# Fitting a minibinder to a Nudix hydrolase surface

The binder covers a surface of loops and neighbouring strands, where exposed leucines and a proline lie among polar side chains and open backbone groups. This surface belongs to a Nudix hydrolase domain-containing protein from Candidatus Falkowbacteria.

Target sequence: MKENLTKVAFVYLQKDNKVLLLQEGGQLALGLWCVPGGHVDEGESFEQAAIRETVEESGYQVSLEKIIYQSLISNTEYKGGPRDTKEVELVIFKGVIIGGELKIDDQALDLKWFTKEEATKLPLRWGLLKNLILNN

The starting design is a helical minibinder of 69 residues: SEKERLKPFSPEQQVVIEARLKALKKEFVAKRNKLFEAYQDEGMAEAEYKRLNNELDERFEELVDKIFQ

The predicted pose of the binder on its target:
Amino acid sequence: MKENLTKVAFVYLQKDNKVLLLQEGGQLALGLWCVPGGHVDEGESFEQAAIRETVEESGYQVSLEKIIYQSLISNTEYKGGPRDTKEVELVIFKGVIIGGELKIDDQALDLKWFTKEEATKLPLRWGLLKNLILNN
Amino acid sequence: SEKERLKPFSPEQQVVIEARLKALKKEFVAKRNKLFEAYQDEGMAEAEYKRLNNELDERFEELVDKIFQ
Repeated sequence: MKENLTKVAFVYLQKDNKVLLLQEGGQLALGLWCVPGGHVDEGESFEQAAIRETVEESGYQVSLEKIIYQSLISNTEYKGGPRDTKEVELVIFKGVIIGGELKIDDQALDLKWFTKEEATKLPLRWGLLKNLILNN
Repeated sequence: SEKERLKPFSPEQQVVIEARLKALKKEFVAKRNKLFEAYQDEGMAEAEYKRLNNELDERFEELVDKIFQ
């Protein structure tokens, strides 16, 4: 029996040396900070999901420049996959805002621009985010 | 999703459930922040921080499930 790989797509947005982060309001990862993103729907590419989720969660329309992170991570590290998933394919794009305006989704607790110094001192959803923020 | 879990309930029940969820989330965000402070400022090992973070998630999930029962 073949298991479907859980796929997720996120967007790193930077403006004026600040990073856009949201504070998770969901059942898992509550109160941790992350970039916008979520599950790749059936029939959807990573790119399509990244753009769709970013509009939904931040209000911003974006174009994607490049992949800045791609790996399989454990569901324990991901903190939000289906309960029977052991691994999640995580893709993070660097994006550019091309329209829209900042608007928090009703599922999130907060949505803010942080300086990189501020962002690396937050309780981040994933350990990999600290390195991503410092290296971009 | 929370929206999907609310659908079987009456509008009056949804208001009560949403209020209980909001209060519970506030409590657990405070617990999350305190745990992170212990890790960042008080010398907690990273492995212990990750374990305790996962325990918070599990406890929160249990209490959310009870609210919807």

Every structure and binding outcome described here comes from computation, not from experiment. Each mutant is made from the parent sequence, meaning the best design so far, and is compared with it. Changes always refer to binder residues.

## The second helix and its neighbours

Binder Phe36, on the second helix, rests against target Lys121, Leu122 and Pro123, while Tyr49, on the third, grazes target Leu32 and Pro123. What does Phe36Tyr + Tyr49Thr do?

It underperforms badly in silico, and no reliable binding arrangement emerges. The added hydroxyl may be costly to bury, or the smaller threonine may support the helices less well.

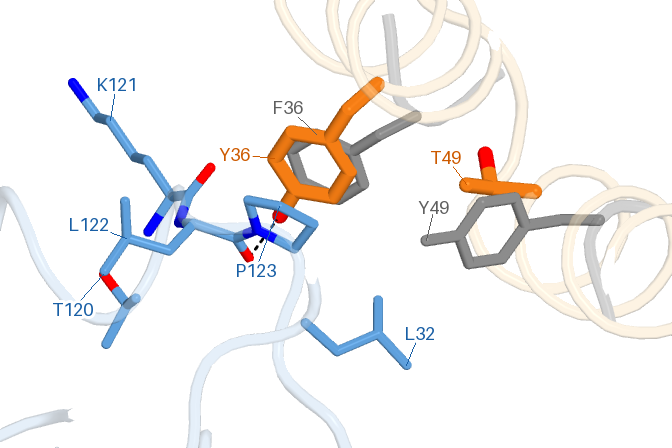
Phe36Tyr + Tyr49Thr is shown near target Leu32 and Lys121 to Pro123, with old side chains gray, new ones orange and target residues blue. Dashes in these pictures mark polar contacts in a single prediction; the text follows the consensus of the predictions, so the two can differ.

On the binder's first helix, Glu2 brushes target Gly25 and Lys3 has no steady partner. Does Glu2Asn + Lys3Arg matter?

The pair is predicted to be neutral and is not kept. The asparagine skims target Gln27, and the arginine forms a salt bridge with target Asp106. Such bridges may earn little when water competes for both charges.

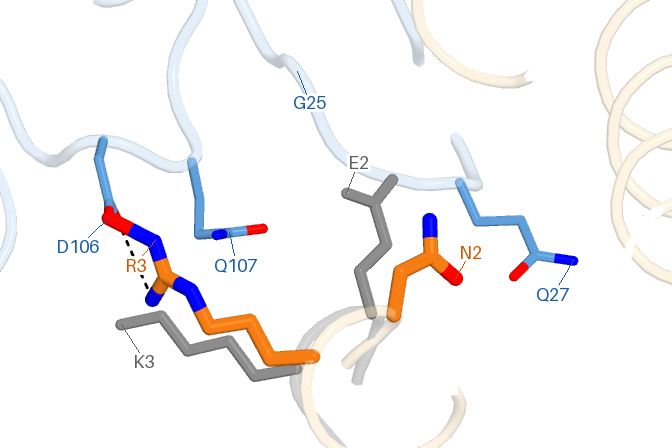
Glu2Asn + Lys3Arg appears with target Gly25, Gln27, Asp106 and Gln107.

Binder Lys25 hydrogen-bonds to the backbone of target Gly25 and leans on target Leu30, while binder Asn33 just reaches target Pro123. How does Lys25Glu + Asn33Leu fare?

This mutant underperforms in silico. The glutamate still meets target Leu30 but cannot donate lysine's hydrogen bond, a plausible cost, and the new leucine finds no lasting contact.

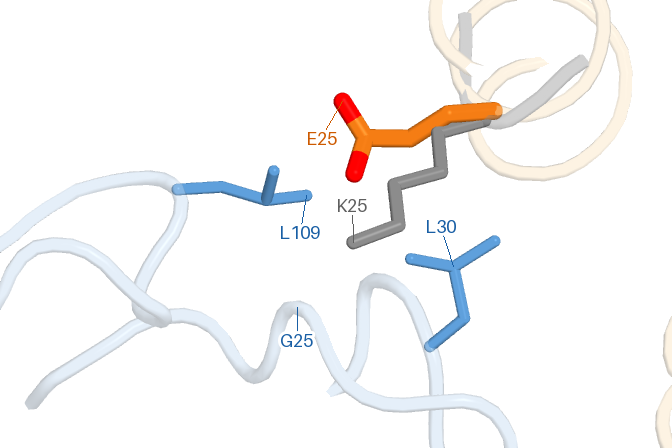
Lys25Glu is drawn beside target Gly25, Leu30 and Leu109.

Binder Phe36 covers the target's Pro123 patch, and Phe60, on the third helix, lies against target Gln27 and Leu30. What follows from Phe36Ala + Phe60Met?

The combination is predicted to be deleterious. Of those target partners, alanine keeps only Pro123 and methionine only Leu30, and binder Asp57 loses touch with target Leu28. Reduced surface burial is the likely cause.

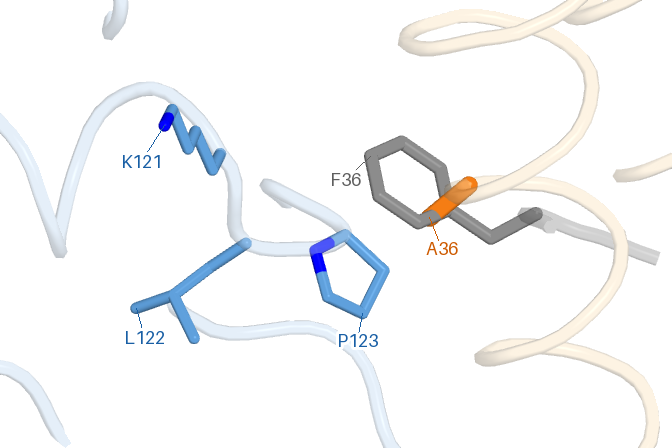
Phe36Ala faces target Lys121, Leu122 and Pro123.

## Around target Gln27 and Pro123

On the binder's third helix, Asn53 lightly touches target Lys79 and Val64 sits against target Gln27. What about Asn53Ser + Val64Ser?

It outperforms the parent sequence in silico and takes its place. Binder Ser53 remains marginal, while Ser64 hydrogen-bonds to target Gln27. A hydroxyl probably suits that amide better than valine does, though neither change is tested alone.

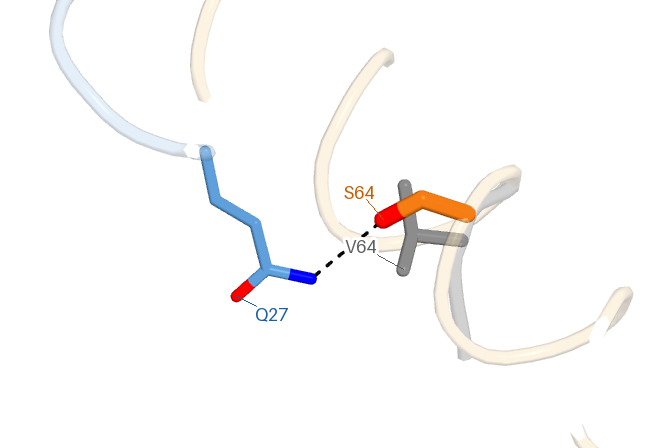
Val64Ser is shown next to target Gln27.

In this parent sequence, binder Lys3 pairs with target Asp106, and binder Phe36 still spans target Lys121 to Pro123. How does Lys3Gln + Phe36Leu compare?

It is predicted to be deleterious. Glutamine gives up the salt bridge, and leucine misses target Lys121. New contacts from binder Arg32 and Gln40 apparently fail to repay these losses.

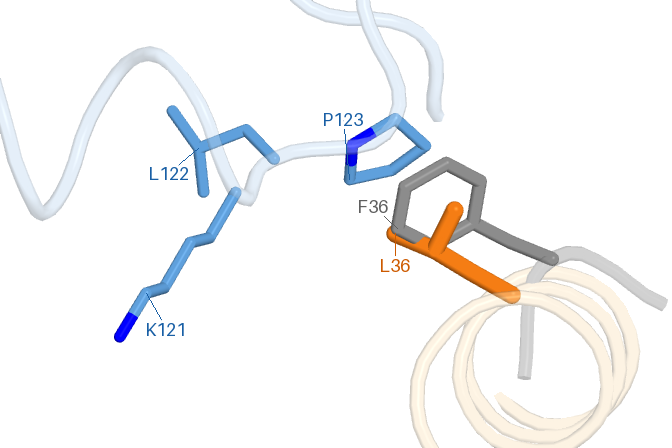
Phe36Leu appears against target Lys121, Leu122 and Pro123.

Binder Lys3 bridges to target Asp106, binder Asn33 grazes target Pro123, and binder Glu61 touches target Gln27 while pairing with target Arg83. What comes of Lys3Arg + Asn33Tyr + Glu61Lys?

The set is predicted to be beneficial, and all three changes are carried forward. Arginine keeps its bridge, while lysine retains only the contact with target Gln27. The tyrosine lies on target Pro123 and hydrogen-bonds to target Trp33. A ring tipped with a hydroxyl suits both partners, making it a likely but unproven source of the gain.

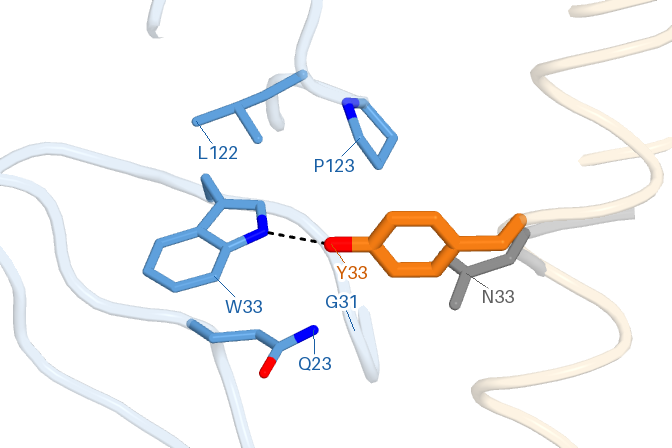
Asn33Tyr is drawn among target Gln23, Gly31, Trp33, Leu122 and Pro123.

Binder Phe36 and Phe60 still cover the target's Pro123 and Leu30 patches, respectively. What happens with Phe36Leu + Phe60Met?

In silico, the mutant underperforms. Methionine retains target Gln27 and Leu30, but leucine again falls short of target Lys121. Broad aromatic faces may fill these sites better than aliphatic chains do.

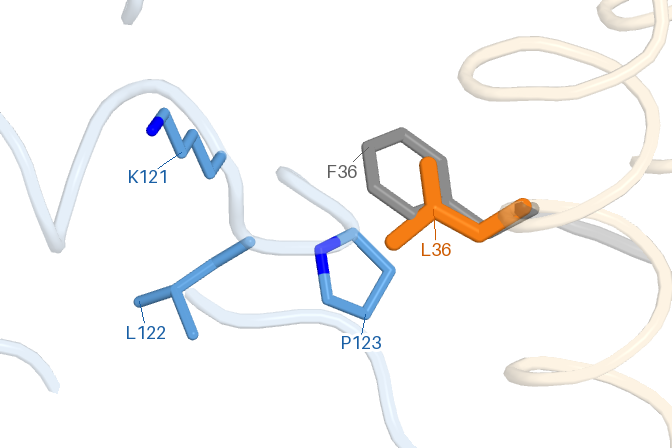
Phe36Leu sits beside target Lys121, Leu122 and Pro123.

## The target's Gly25 to Leu30 loop and Lys79

Binder Glu2 skims target Gly25 and Gln107, binder Tyr33 engages target Trp33 and Pro123, and binder Phe60 meets target Gln27 and Leu30. Where does Glu2Lys + Tyr33Gly + Phe60Trp lead?

It is predicted to be strongly deleterious. Lysine stays peripheral, glycine loses the tyrosine's contacts, and tryptophan adds a hydrogen bond to the backbone of target Gln27. The binder shifts, gaining bonds near its N-terminus but losing those from its Asn54, Ser64 and Asp65. Extra bulk, the missing tyrosine or a helix loosened by glycine could each contribute.

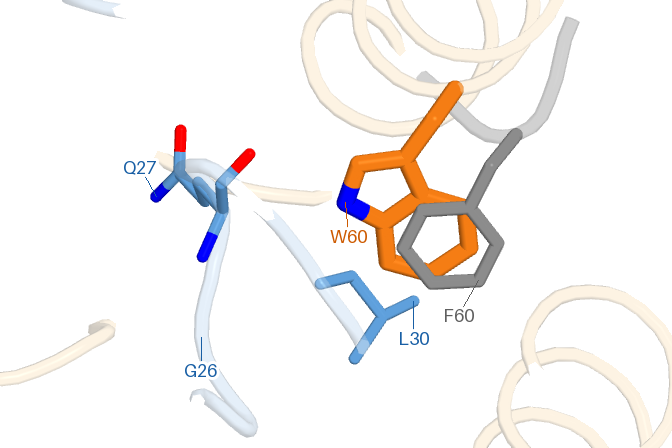
Phe60Trp is shown with target Gly26, Gln27 and Leu30.

Binder Arg3 pairs with target Asp106, binder Lys25 bonds to target Gly25, and binder Lys61 rests on target Gln27. What is the effect of Arg3Leu + Lys25Tyr + Lys61Glu?

The mutant underperforms by a wide margin in silico. Glutamate restores the bridge to target Arg83 and tyrosine touches target Leu30, but the links to target Asp106 and Gly25 vanish. Those losses probably outweigh the recovered bridge.

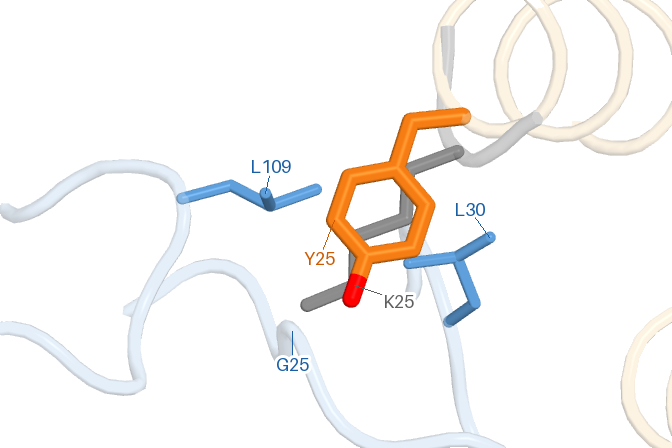
Lys25Tyr appears near target Gly25, Leu30 and Leu109.

Binder Lys25 bonds to the target loop's backbone, and binder Asp57 forms a salt bridge with target Lys79. How does the complex respond to Lys25Glu + Asp57Arg?

The predicted effect is severely deleterious, leaving no dependable model of the contacts. Reversing both charges presumably removes a hydrogen bond donor and sets arginine against the target's positive lysine.

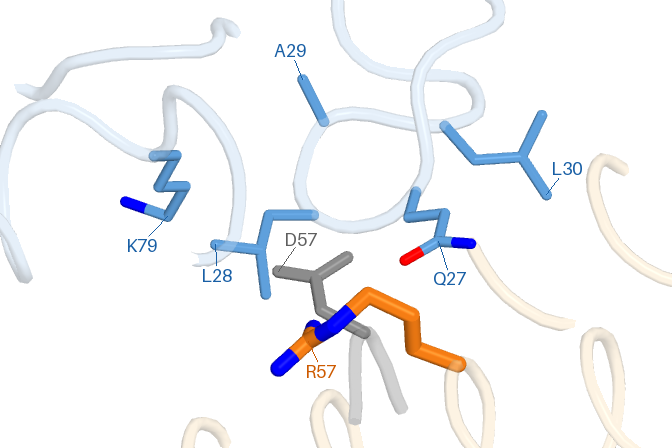
Asp57Arg is drawn with target Gln27 to Leu30 and Lys79.

Binder Glu2 only brushes target Gly25 and Gln107, while binder Lys61 lies along target Gln27. Does Glu2Ser + Lys61Gly make a difference?

It is predicted to be neutral, so the parent sequence stays. Serine grazes target Gln107, glycine hardly reaches target Gln27, and binder Lys50 gains a bridge to target Glu77. Either the old side chains contribute little or that bridge compensates.

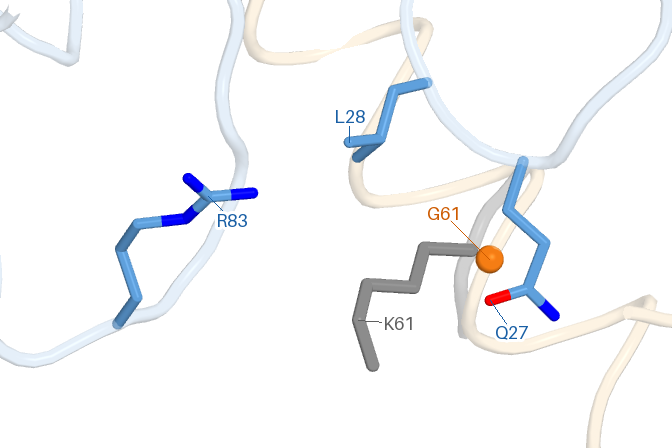
Lys61Gly is shown near target Gln27, Leu28 and Arg83.

With binder Glu2 at the fringe and binder Asp57 paired with target Lys79, what does Glu2Gln + Asp57Trp bring?

It underperforms heavily in silico. Glutamine makes no stable contact, and tryptophan settles against target Gln27 and Leu28. Other contacts appear along that loop, but target Lys79 loses both the salt bridge and its hydrogen bond with binder Asn54. Added packing seems a poor substitute for these polar links.

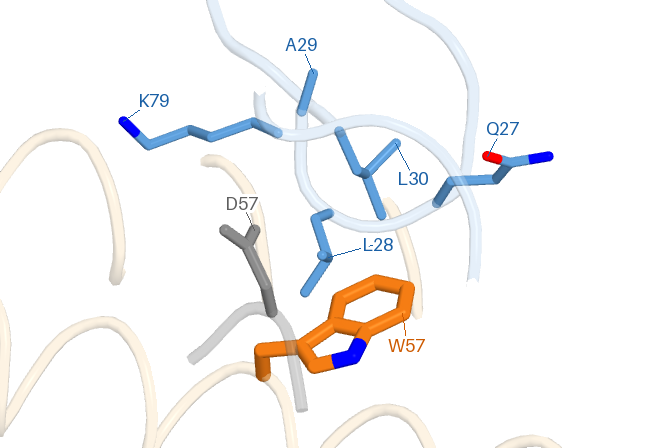
Asp57Trp appears beside target Gln27 to Leu30 and Lys79.

Binder Glu2 and Arg5 lightly touch the target, at Gln107 and Gln27 respectively, and binder Asp57 holds target Lys79. How about Glu2His + Arg5Lys + Asp57Asn?

These changes are predicted to be deleterious. Histidine hydrogen-bonds to target Gln107 and asparagine to the backbone of target Leu28, yet both links to target Lys79 disappear again. Since asparagine resembles aspartate in size, the charge probably matters.

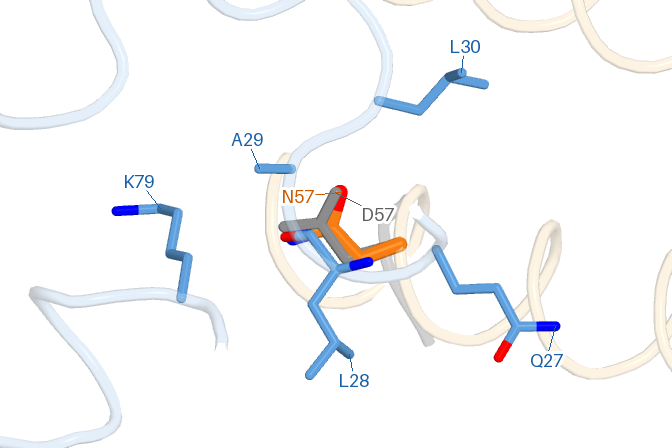
Asp57Asn is drawn alongside target Gln27 to Leu30 and Lys79.

## Around target Leu32 and Trp33

Binder Tyr33 contacts target Trp33 and Pro123, binder Tyr49 skims target Leu32 and Pro123, and binder Ser64 bonds to target Gln27. What results from Tyr33Ile + Tyr49Ser + Ser64His?

The mutant underperforms in silico. Histidine preserves the bond to target Gln27, but neither isoleucine nor the new serine holds a contact, which points to the missing tyrosines as the likely cost.

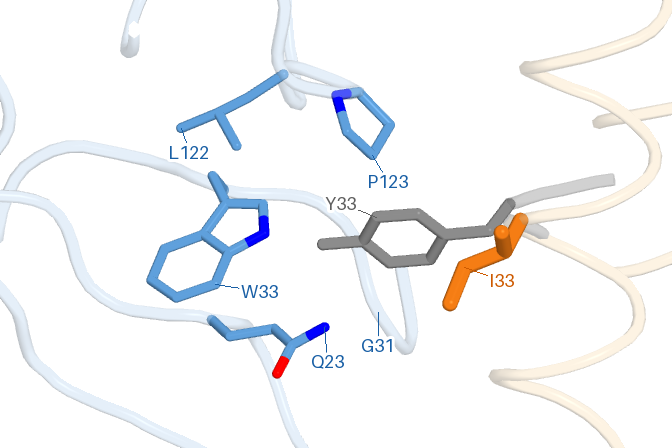
Tyr33Ile is shown with target Gly31, Trp33 and Pro123.

Binder Tyr33 and Ser64 hydrogen-bond to target Trp33 and Gln27, respectively. How does Tyr33Gln + Ser64Val perform?

It is predicted to be deleterious. Glutamine scarcely reaches target Pro123, valine touches target Gln27 without bonding, and binder Asp65 also loses its bond to that residue. Lost hydrogen bonds at either site could explain the drop.

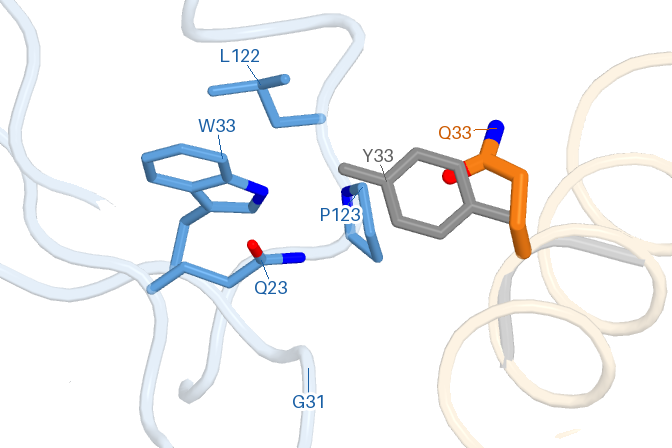
Tyr33Gln appears near target Gly31, Trp33 and Pro123.

Binder Tyr33 and Phe36, a helical turn apart, share target Pro123. What happens under Tyr33His + Phe36Leu?

In silico, this pair underperforms sharply. Histidine has no steady partner, and leucine keeps only target Pro123. Shrinking both side chains likely leaves much of the patch uncovered.

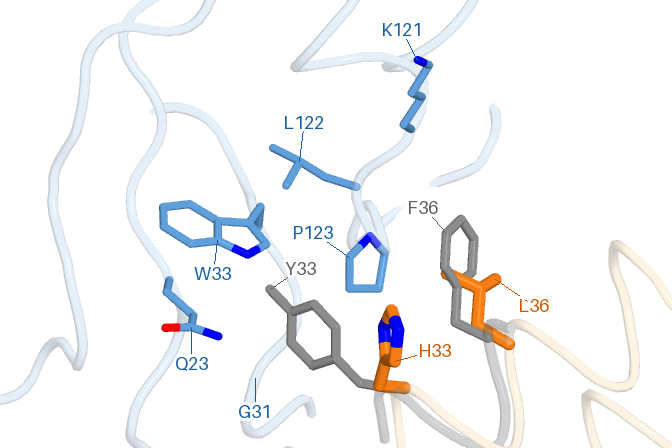
Tyr33His + Phe36Leu faces target Trp33 and Lys121 to Pro123.

Binder Arg32 bonds to the backbone of target Leu30 and lies on target Leu32, close to the like-charged target Lys79, which binder Ser53 grazes. What does Arg32Pro + Ser53Pro do?

It is predicted to be highly deleterious, and the binder cannot be placed with confidence. Proline lacks the backbone hydrogen that a helix needs, so both helices may be distorted.

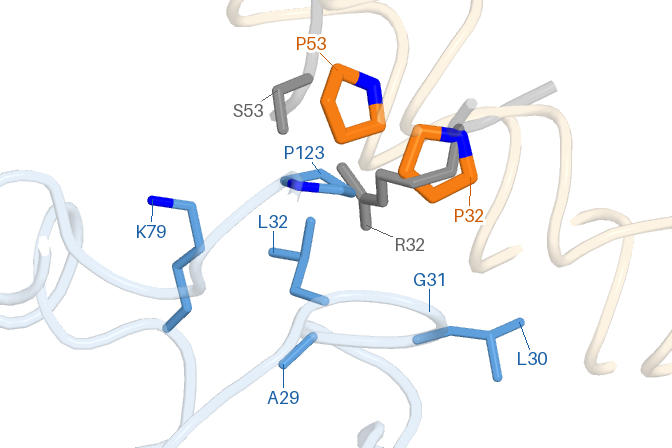
Arg32Pro + Ser53Pro is drawn with target Ala29 to Leu32, Lys79 and Pro123.

## The whole interface

The best design carries Lys3Arg + Asn33Tyr + Asn53Ser + Glu61Lys + Val64Ser. It far outperforms the starting design in silico, and its interface is modelled with confidence.

Final sequence: SERERLKPFSPEQQVVIEARLKALKKEFVAKRYKLFEAYQDEGMAEAEYKRLSNELDERFKELSDKIFQ

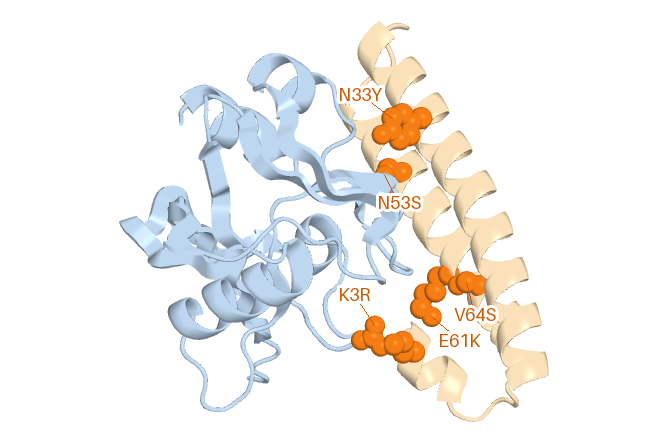
The final complex shows the target in pale blue and the binder in pale orange, with orange spheres marking side chains that differ from the start.

On the binder's second helix, the predictions favor aromatic rings over target Pro123: phenylalanine at 36, and tyrosine at 33, which also bonds to target Trp33. Binder Lys25 and Arg32 supply long hydrogen bond donors for the target loop's backbone, while binder Val29 and Phe60 give target Leu30 hydrophobic cover.

On the third helix, the favored design meets target Lys79 with a negative Asp57 and a polar Asn54, and offers target Gln27 hydrogen bonds from Ser64 and Asp65. Binder positions 2 and 61 appear tolerant, and the bridge from binder Arg3 has no clear benefit of its own.

Because the changes come in groups, these assignments remain inferences. The predictions argue against shrinking the binder's rings at 33, 36 and 60, replacing its Lys25, removing its negative charge at 57, or placing proline within the contacting helices.